# Reading a nanobody interface on the ribonuclease P protein

A histidine projects from a helix of the ribonuclease P protein component of Limosilactobacillus fermentum, and two aromatic side chains of the starting nanobody rest against it. Nearby on this target lie lysines, valines, a leucine and polar loops.

Target sequence: MKKSYRIKKESDFQRVFETHNSVANHKFVIYQMQKPNQPHFRVGISVGKKVGNAVQRGWVKRRIRQTLLEVKPELKQDVDFLVIARKSAADLSMKEIKKNLVHALTLAHLFEEK

Starting nanobody: DVQLVESGGGLVQAGGSLRLSCAASGFTFSDYFMYWGRQAPGKGREWVSGVDDSGLNIAYASSVKGRFTISRDNAKNTLYLQMNNLKPEDTALYYCARQALIIGRDSIRRLIHWGQGTQVTVSS

Predicted complex (target, then binder):
């Protein structure tokens, strides 16, 4: 995924988080902020220490990025959003990450509905 | 053929409760994530709640969290939505939905099958 699709600044990450506009399932929390006139979405990914050691956190983060890349054409563009992995995401297979992240994104209204 | 048949809608006063049911047939219900959506007059369809195939991994839209409870009975092929403390803004046609994922080599697409819907009207 191109670097322009990533929220890089901590202040931008904090602004999305502080909207308190969130949806959660048991595996992920999704925060979002409307960004009118933004040409494409931006996403921040957070995998905290409660998910596991550095290797486990890296594995989960890479699988979240892969899932987002695979759904990218279907996502709304005028938004900044955060994907926060919960502790229970630590034991998910790649297939389970895909299913559960799409589940959270669906409820967050982050898909373009046709 | 996939069939989703909603029931349990009706007219209720604000603060009241309703329980919606969705009878599913034509597919292996226990293999699919299931959802409730709704459409208020003059608005687009919005997602309300969803539950995974096990019944344990649940999510709610922020507008209904704490008031609505999704559940499923895989033995009866039925999805439920318990709606408590209903508000006039909950007035909508409520739809059951099945989400299937098409997982390609480098892509994921969603296929959504919607039911016909059941009307919920909340008077003030």
């Amino acid at each position: 995924m191109k670097k322009s699709y990533r929220i890089k600044k901590e202040s931008d990450f904090q602004r999305v988080f502080e909207t308190h506009n969130s949806v959660a399932n048991h595996k992920f929390v999704i925060y979002q902020m409307q960004k009118p006139n933004q040409p494409h979405f931006r996403v921040g990914i957070s995998v905290g220490k409660k998910v596991g050691n550095a290797v486990q956190r890296g594995w989960v983060k890479r699988r979240i990025r892969q899932t987002l890349l695979e759904v990218k054409p279907e996502l709304k563009q005028d938004v900044d959003f955060l994907v926060i992995a919960r502790k229970s995401a630590a034991d998910l297979s790649m297939k389970e990450i895909k299913k559960n992240l799409v589940h959270a994104l669906t409820l967050a209204h982050l898909f373009e509905e046709k | 053929d996939v069939q989703l048949v909603e029931s349990g809608g009706g007219l209720v006063q604000a603060g009241g409760s309703l329980r919606l049911s969705c009878a599913a047939s034509g597919f292996t219900f226990s293999d699919y994530f299931m959802y409730w959506g709704r459409q208020a007059p003059g608005k687009g369809r919005e997602w309300v709640s969803g539950v995974d195939d096990s019944g344990l991994n649940i999510a709610y839209a922020s507008s209904v969290k704490g008031r609505f409870t999704i559940s499923r009975d895989n033995a009866k092929n039925t999805l439920y939505l318990q709606m408590n403390n209903l508000k006039p803004e909950d007035t909508a046609l409520y739809y059951c939905a099945r989400q299937a994922l098409i997982i390609g080599r480098d892509s994921i697409r969603r296929l959504i099958h919607w039911g016909q819907g059941t009307q919920v009207t909340v008077s003030s």

That histidine is target His103. Numbering runs sequentially along each chain and follows no antibody scheme, and every edit is to the binder. All structures and outcomes here are computed predictions, and none has been checked at the bench.

## 1. Phe33Trp/Leu101His

In the starting design, Phe33 of CDR1 lies against target Lys99 and His103, while Leu101 of CDR3 lies against target Lys99 and Val102. Enlarging the first to tryptophan and changing the second to histidine is expected to reduce affinity sharply.

No reliable bound pose emerges, and this pair alone cannot show which edit is responsible. The start remains the running best.

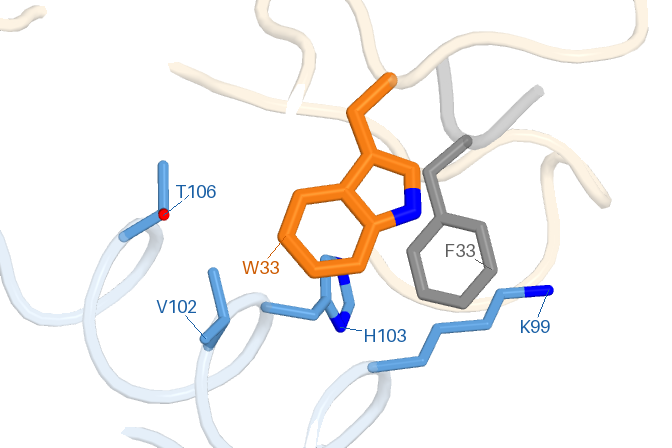
Phe33Trp, with the old side chain in gray, the new one in orange, and target Lys99, Val102, His103 and Thr106 in blue. Here and below, any dashes link polar atoms that lie close in one sampled model; only those that persist from model to model count as bonds in the text.

## 2. Gly50Ala/Arg110Leu

Gly50 in CDR2 grazes target His103 and Leu107. Arg110 in CDR3 rests on target Val102 and Phe111 and forms a salt bridge with Glu113. Substituting alanine and leucine, respectively, is predicted to be very harmful.

The complex cannot be modelled with confidence. Loss of the charge pair and crowding at position 50 are both plausible causes, and neither edit is kept.

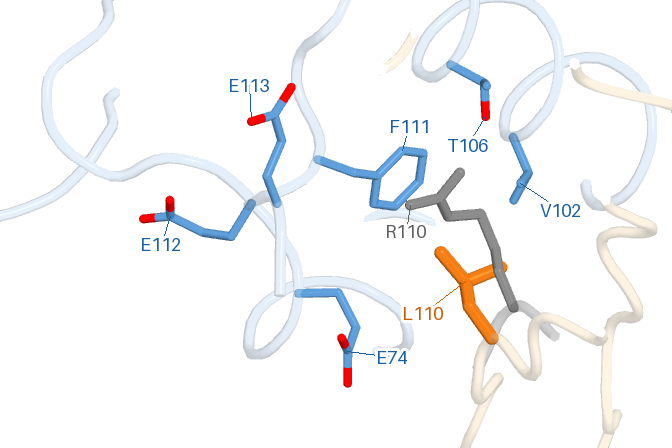
Arg110Leu among target Val102, Thr106, Phe111 and Glu113.

## 3. Gly50Arg

Binder Gly50, lightly touching target His103 and Leu107, now becomes arginine. This is expected to hurt badly, and glycine stays.

There is no dependable pose to inspect. A long, charged side chain probably fits poorly where the backbone comes so close to the target helix.

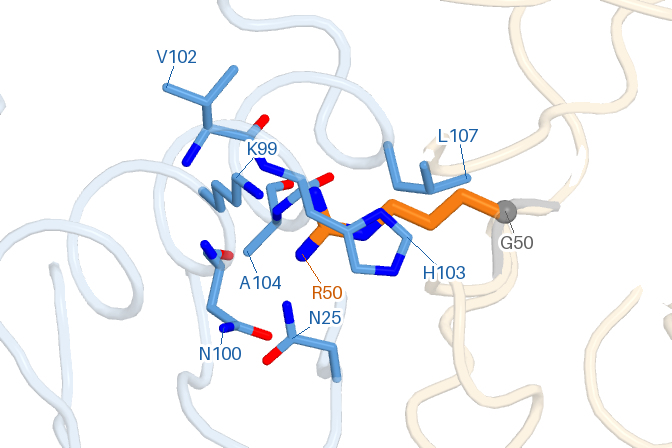
Gly50Arg laid onto the earlier design's pose, near target Asn25, Asn100, His103 and Leu107.

## 4. Leu101His

Histidine replaces binder Leu101, the neighbor of target Lys99 and Val102, with no accompanying edit. The change is predicted to diminish binding greatly and is dropped.

The binder's placement becomes uncertain. Valine and the carbon stem of lysine offer a greasy surface, which likely suits leucine better than a polar ring. This edit could account for design 1 by itself, so the effect of tryptophan at binder position 33 remains unknown.

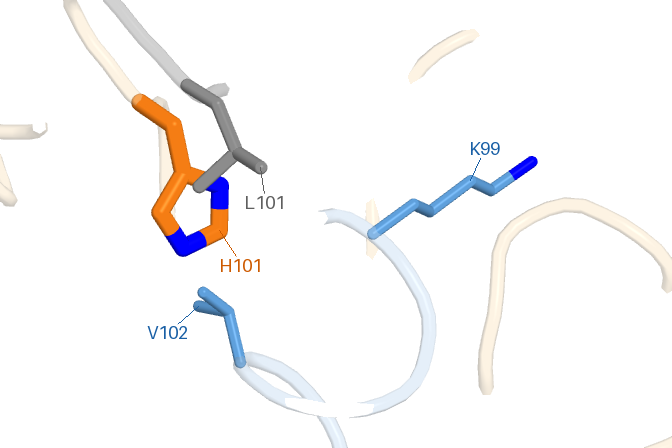
Leu101His beside target Lys99 and Val102.

## 5. Ile58Leu

Ile58 in CDR2 brushes target Ala24, Asn25, His26 and His103. Exchanging it for its isomer leucine is predicted to be harmless but no improvement, so the running best stands.

Leucine still skims target Ala24, Asn25 and His26. With contact this light, the position of the side-chain branch seems to matter little.

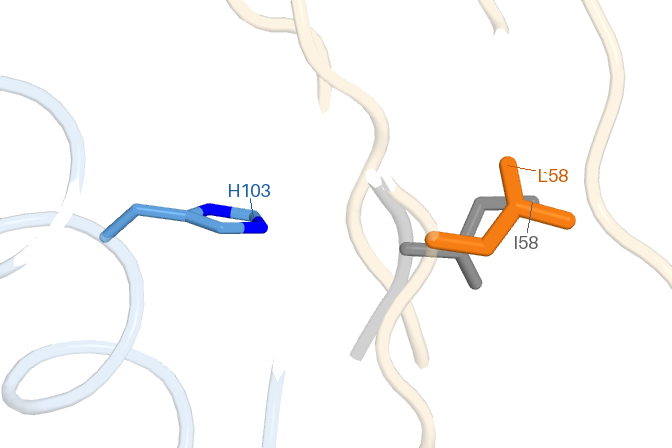
Ile58Leu with target His103.

## 6. Asp52Ser

Asp52 in CDR2 makes only glancing contact with target His103. Serine here is expected to enhance affinity, and this design becomes the running best.

The serine has no lasting contact with the target, and the backbone hydrogen bond between binder Asn57 and target His103 disappears. The contacts do not explain the gain, though removing an unpaired charge near the interface may contribute.

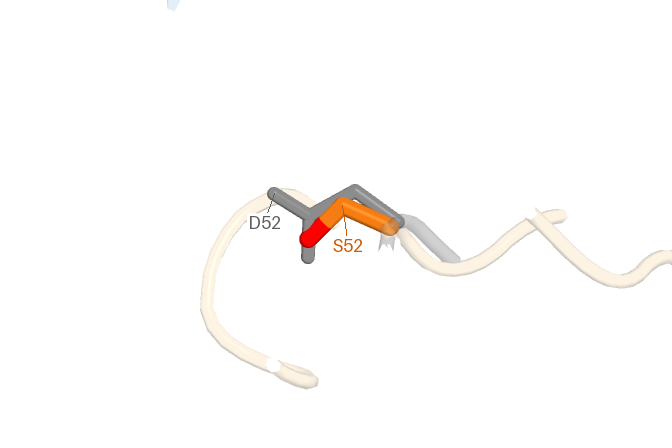
Asp52Ser, with no target residue close enough to be drawn.

## 7. Tyr35Thr

Tyr35 in CDR1 hydrogen-bonds to target His103 and presses against that residue, Thr106 and Leu107. A large loss of affinity is expected when threonine takes its place, so tyrosine is retained.

The prediction settles on no convincing pose. Threonine keeps a hydroxyl, but presumably cannot cover the stretch of helix that the aromatic ring spans.

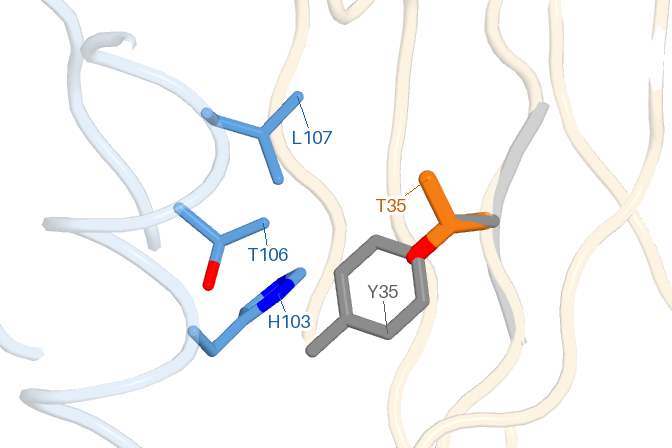
Tyr35Thr laid onto the earlier design's pose, with target His103, Thr106 and Leu107.

## 8. Ile103Phe/Asp106Gly

In the binder's CDR3, Ile103 leans on target Lys98 and Asp106 just reaches target Glu70. Changing them to phenylalanine and glycine is predicted to be helpful, and both edits join the running best.

Each new residue keeps the same partner. A flat ring may cover the lysine's stem better, while glycine removes a negative charge near a glutamate and frees the loop. Either edit, or both, could supply the benefit.

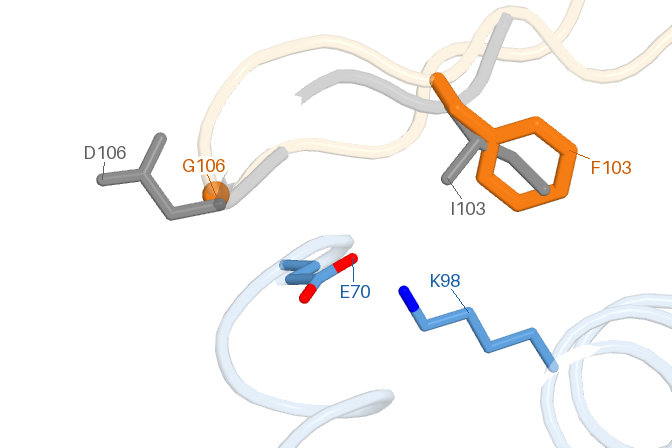
Ile103Phe/Asp106Gly with target Glu70 and Lys98.

## 9. Asn57Leu

Asn57 in CDR2 nestles against target Asn25 and His26, hydrogen-bonding to the His26 backbone and to Asn100. Leucine in its place is expected to hurt severely and is not carried forward.

No trustworthy complex results. Leucine is similar in size but has no amide, which suggests that this position depends on polar bonds bridging the target's loop and helix.

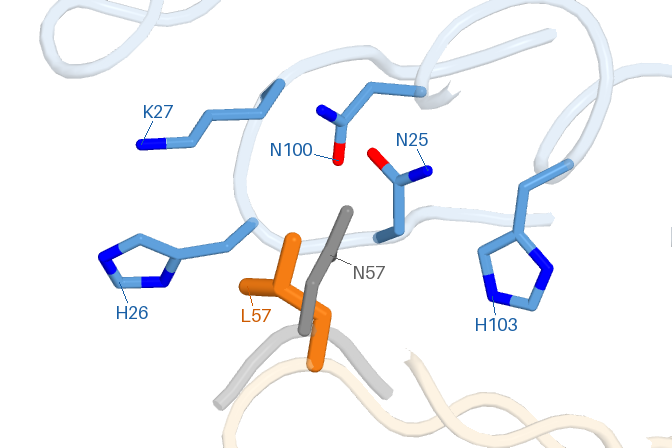
Asn57Leu near target Asn25, His26, Asn100 and His103.

## 10. Tyr35His/Phe103Tyr

Two binder rings change together: Tyr35, against target His103, Thr106 and Leu107, becomes histidine, and Phe103, against target Lys98, becomes tyrosine. The pair is predicted to diminish binding markedly, leaving the running best as it is.

The pose is too uncertain to read. Design 7 makes the loss of Tyr35 the likelier cause, but the added hydroxyl at binder position 103 is not tested separately.

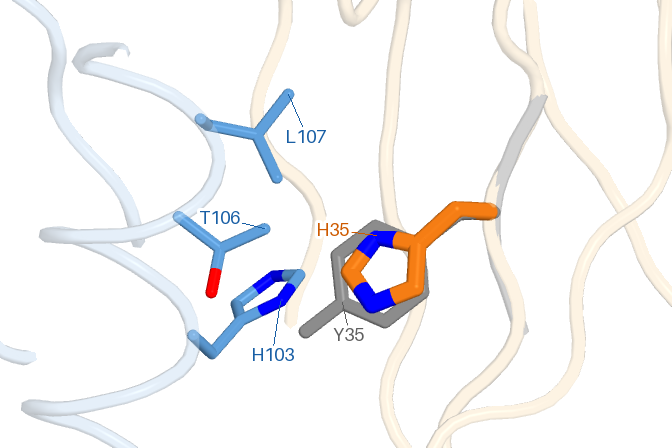
Tyr35His laid onto the earlier design's pose, beside target His103, Thr106 and Leu107.

## 11. Gln99Thr

Gln99 in CDR3 hydrogen-bonds to target Thr106. Shortening it to threonine is expected to reduce affinity, and the edit is set aside.

The new residue has no steady hold on the target, although binder Arg110 picks up a hydrogen bond to target Thr106. A short, branched side chain may leave this space poorly filled.

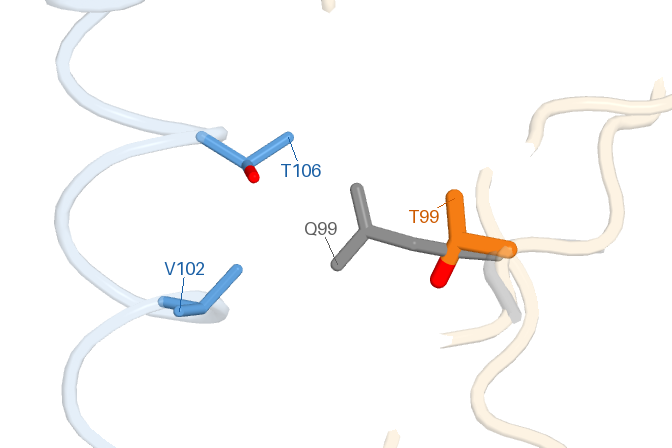
Gln99Thr with target Val102 and Thr106.

## 12. Phe33Leu/Leu56Asn

Binder Phe33 covers target Lys99 and His103, and Leu56 in CDR2 makes a backbone hydrogen bond to target His26. Replacing them with leucine and asparagine is predicted to be harmful, so neither edit is kept.

Leu33 retains only target His103, and Asn56 merely brushes target His26. Binder Tyr35 loses its hydrogen bond to target His103, and framework Trp47 loses those to target His109 and Glu113. The interface appears to loosen broadly, though the blame cannot be divided between the edits.

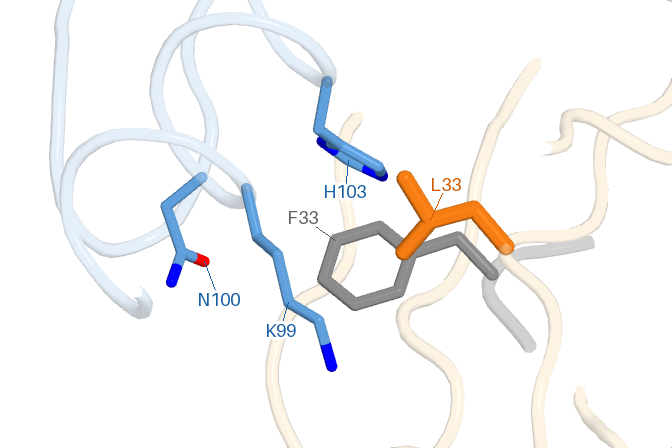
Phe33Leu beside target Lys99, Asn100 and His103.

## 13. Asn57Pro/Ser107Gly

Proline replaces binder Asn57, which bonds to target His26 and Asn100, and glycine replaces CDR3 Ser107, which grazes target Glu70. Affinity is expected to fall steeply, and the running best is unchanged.

No clear binding arrangement is found. Proline lacks the side-chain amide and restricts the backbone, so it is the likelier culprit given design 9, although the glycine may contribute.

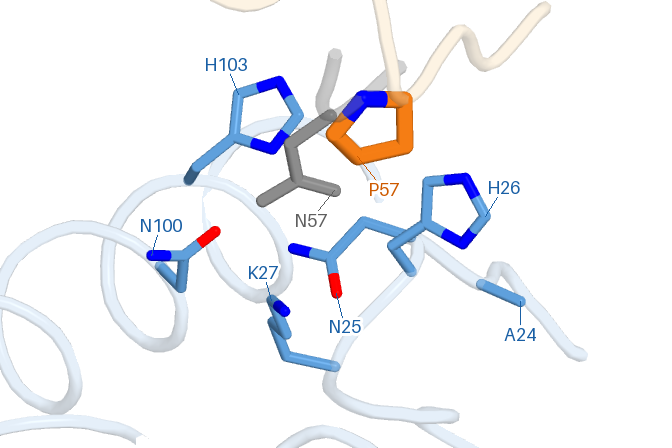
Asn57Pro among target Ala24, Asn25, His26 and Asn100.

## 14. Val51Tyr

Val51 in CDR2 has marginal contact with target His103. Tyrosine here is expected to hurt, so valine stays.

The larger residue touches that histidine just as faintly, and the contacts offer no explanation. Its bulk might disturb the nanobody's own packing.

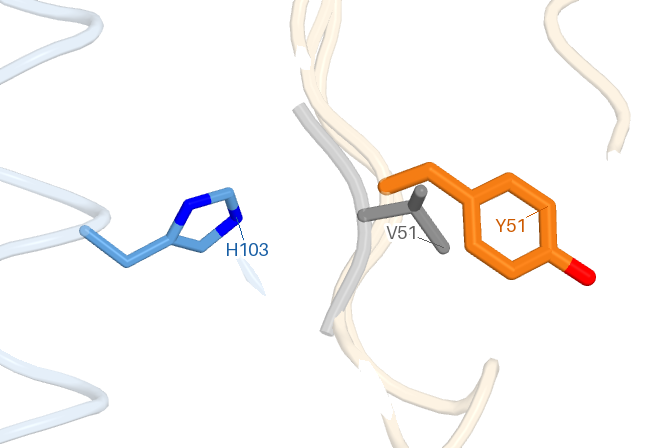
Val51Tyr with target His103.

## 15. Asn57Leu/Ile58Thr

Binder Asn57, bonded to target His26 and Asn100, becomes leucine, while Ile58, skimming target Ala24 through His26 and His103, becomes threonine. This combination is predicted to be highly harmful and is dropped.

As in design 9, the binder cannot be placed reliably. Losing the asparagine is probably enough, and a hydroxyl next door does not make up for it.

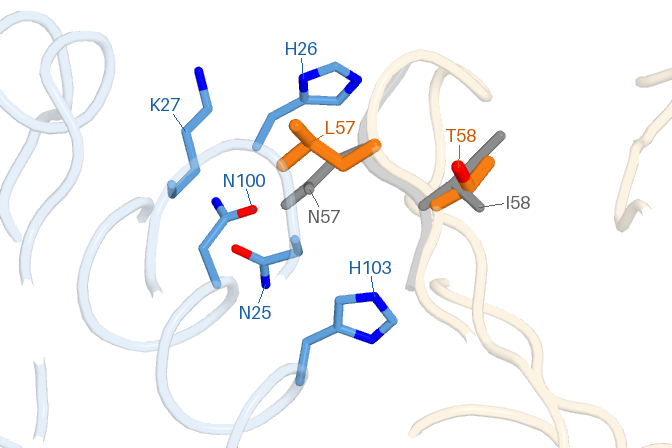
Asn57Leu/Ile58Thr laid onto the earlier design's pose, near target Asn25, His26, Asn100 and His103.

## 16. Gln99Leu

Binder Gln99, the hydrogen-bond partner of target Thr106, now becomes leucine. The edit is predicted to boost binding greatly, making this the running best.

Leucine itself only grazes that threonine, but its surroundings shift. Binder Phe33 gains contact with target Asn100, binder Leu101 reaches target Lys98, and the backbone of binder Gly50 hydrogen-bonds to target His103, which loses its bond to binder Tyr35.

Both threonine and leucine give up the glutamine's hydrogen bond, so that loss cannot explain their opposite outcomes. Leucine, longer than threonine and wholly nonpolar, may fill the space better and let its neighbors settle against the helix.

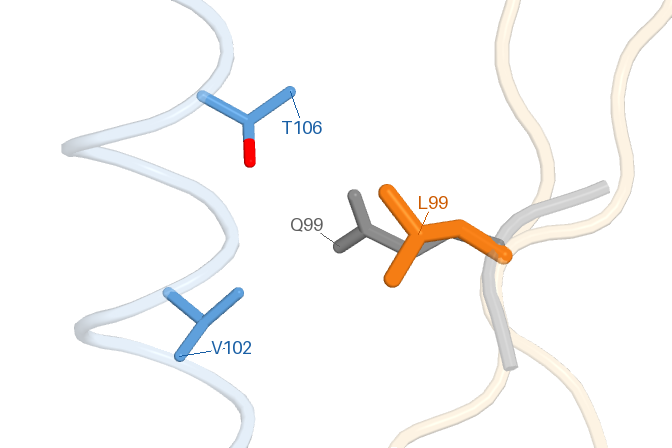
Gln99Leu with target Val102 and Thr106.

## 17. Gly50Tyr/Gly106Gln

Binder Gly50 now bonds through its backbone to target His103, and binder Gly106 lightly touches target Glu70. Changing them to tyrosine and glutamine is expected to reduce affinity drastically, so both glycines remain.

Tyr50 contacts target Asn25, His103 and Leu107 but lacks the backbone bond, while Gln106 stays peripheral. Other contacts appear, including a salt bridge from binder Asp53 to target Lys99. However, binder Trp47, Ala59 and Leu101 lose their packing against target Glu113, Leu107 and Lys98, respectively. Together with design 3, this suggests that bulk at position 50 disturbs the fit even when it adds contacts, although the glutamine may share responsibility.

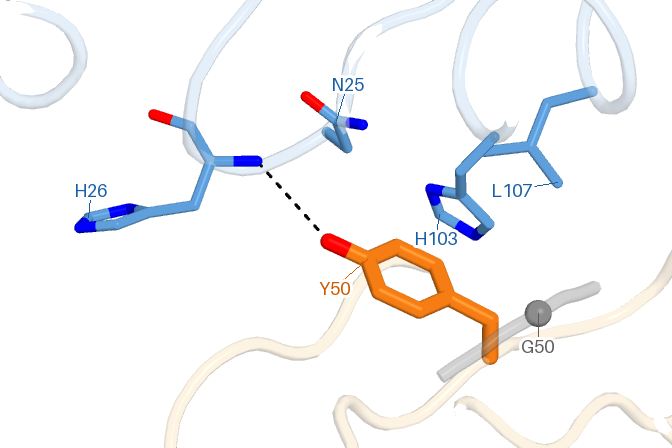
Gly50Tyr among target Asn25, His26, His103 and Leu107.

## 18. Arg110Val

In the running best, Arg110 lies along target Val102 and Phe111, hydrogen-bonds to Thr106 and pairs with Glu113. Valine is predicted to be very harmful here and is not adopted.

Only the contact with target Phe111 survives. Binder Trp47 trades target Glu113 for new contacts with Thr106 and Leu107, and binder Phe33 loses target Asn100. Arginine seems valuable for combining reach with a charged tip, a combination also missing from the leucine of design 2.

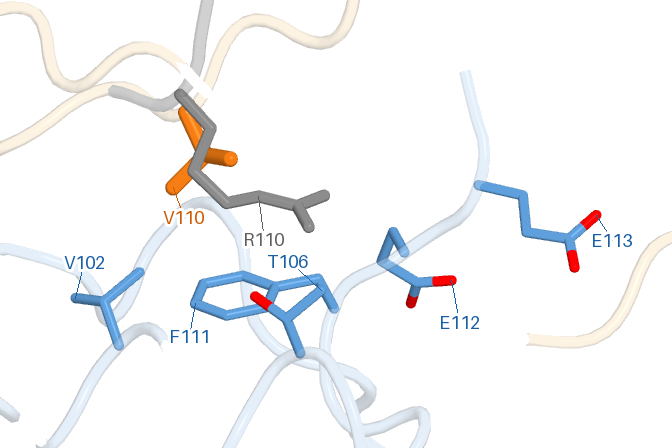
Arg110Val beside target Val102, Thr106, Phe111 and Glu113.

## What this target wants from a binder

The best overall is design 16, which carries Asp52Ser/Gln99Leu/Ile103Phe/Asp106Gly. Its interface is modelled with confidence, and it is predicted to bind far better than the start.

Final sequence: DVQLVESGGGLVQAGGSLRLSCAASGFTFSDYFMYWGRQAPGKGREWVSGVSDSGLNIAYASSVKGRFTISRDNAKNTLYLQMNNLKPEDTALYYCARLALIFGRGSIRRLIHWGQGTQVTVSS

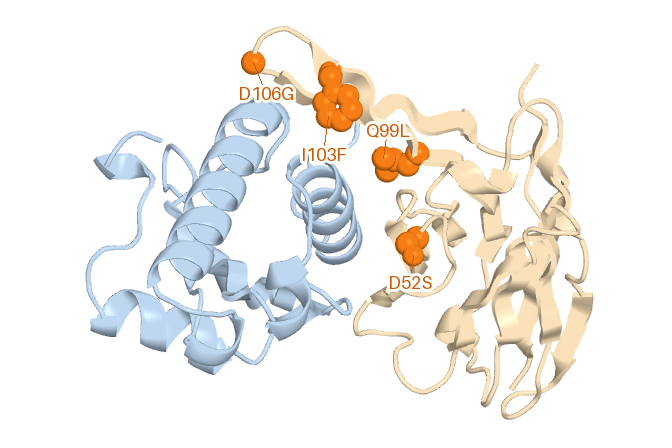
The whole final complex, with the target in pale blue, the binder in pale orange and the side chains that differ from the start as orange spheres.

The predictions favor a largely nonpolar cover for the target helix from Lys98 to Leu107. The binder supplies it with aromatic Phe33 and Tyr35 and aliphatic Leu101, supported by leucine at 99 and a glycine at 50 whose backbone meets target His103.

Polar anchors flank this cover. Binder Asn57 bonds to target His26 and Asn100, binder Arg110 and Trp47 engage target Glu113, and binder Ile108 pairs backbone to backbone with target Glu70. At the binder's margins, the predictions prefer serine to aspartate at 52, and favor Phe103 with Gly106 as a pair.

The edits they argue against are those that add bulk at binder position 50 or 51, shrink Tyr35, put threonine at 99 or a polar ring at 101, or replace Asn57 or Arg110 with a plain hydrocarbon side chain.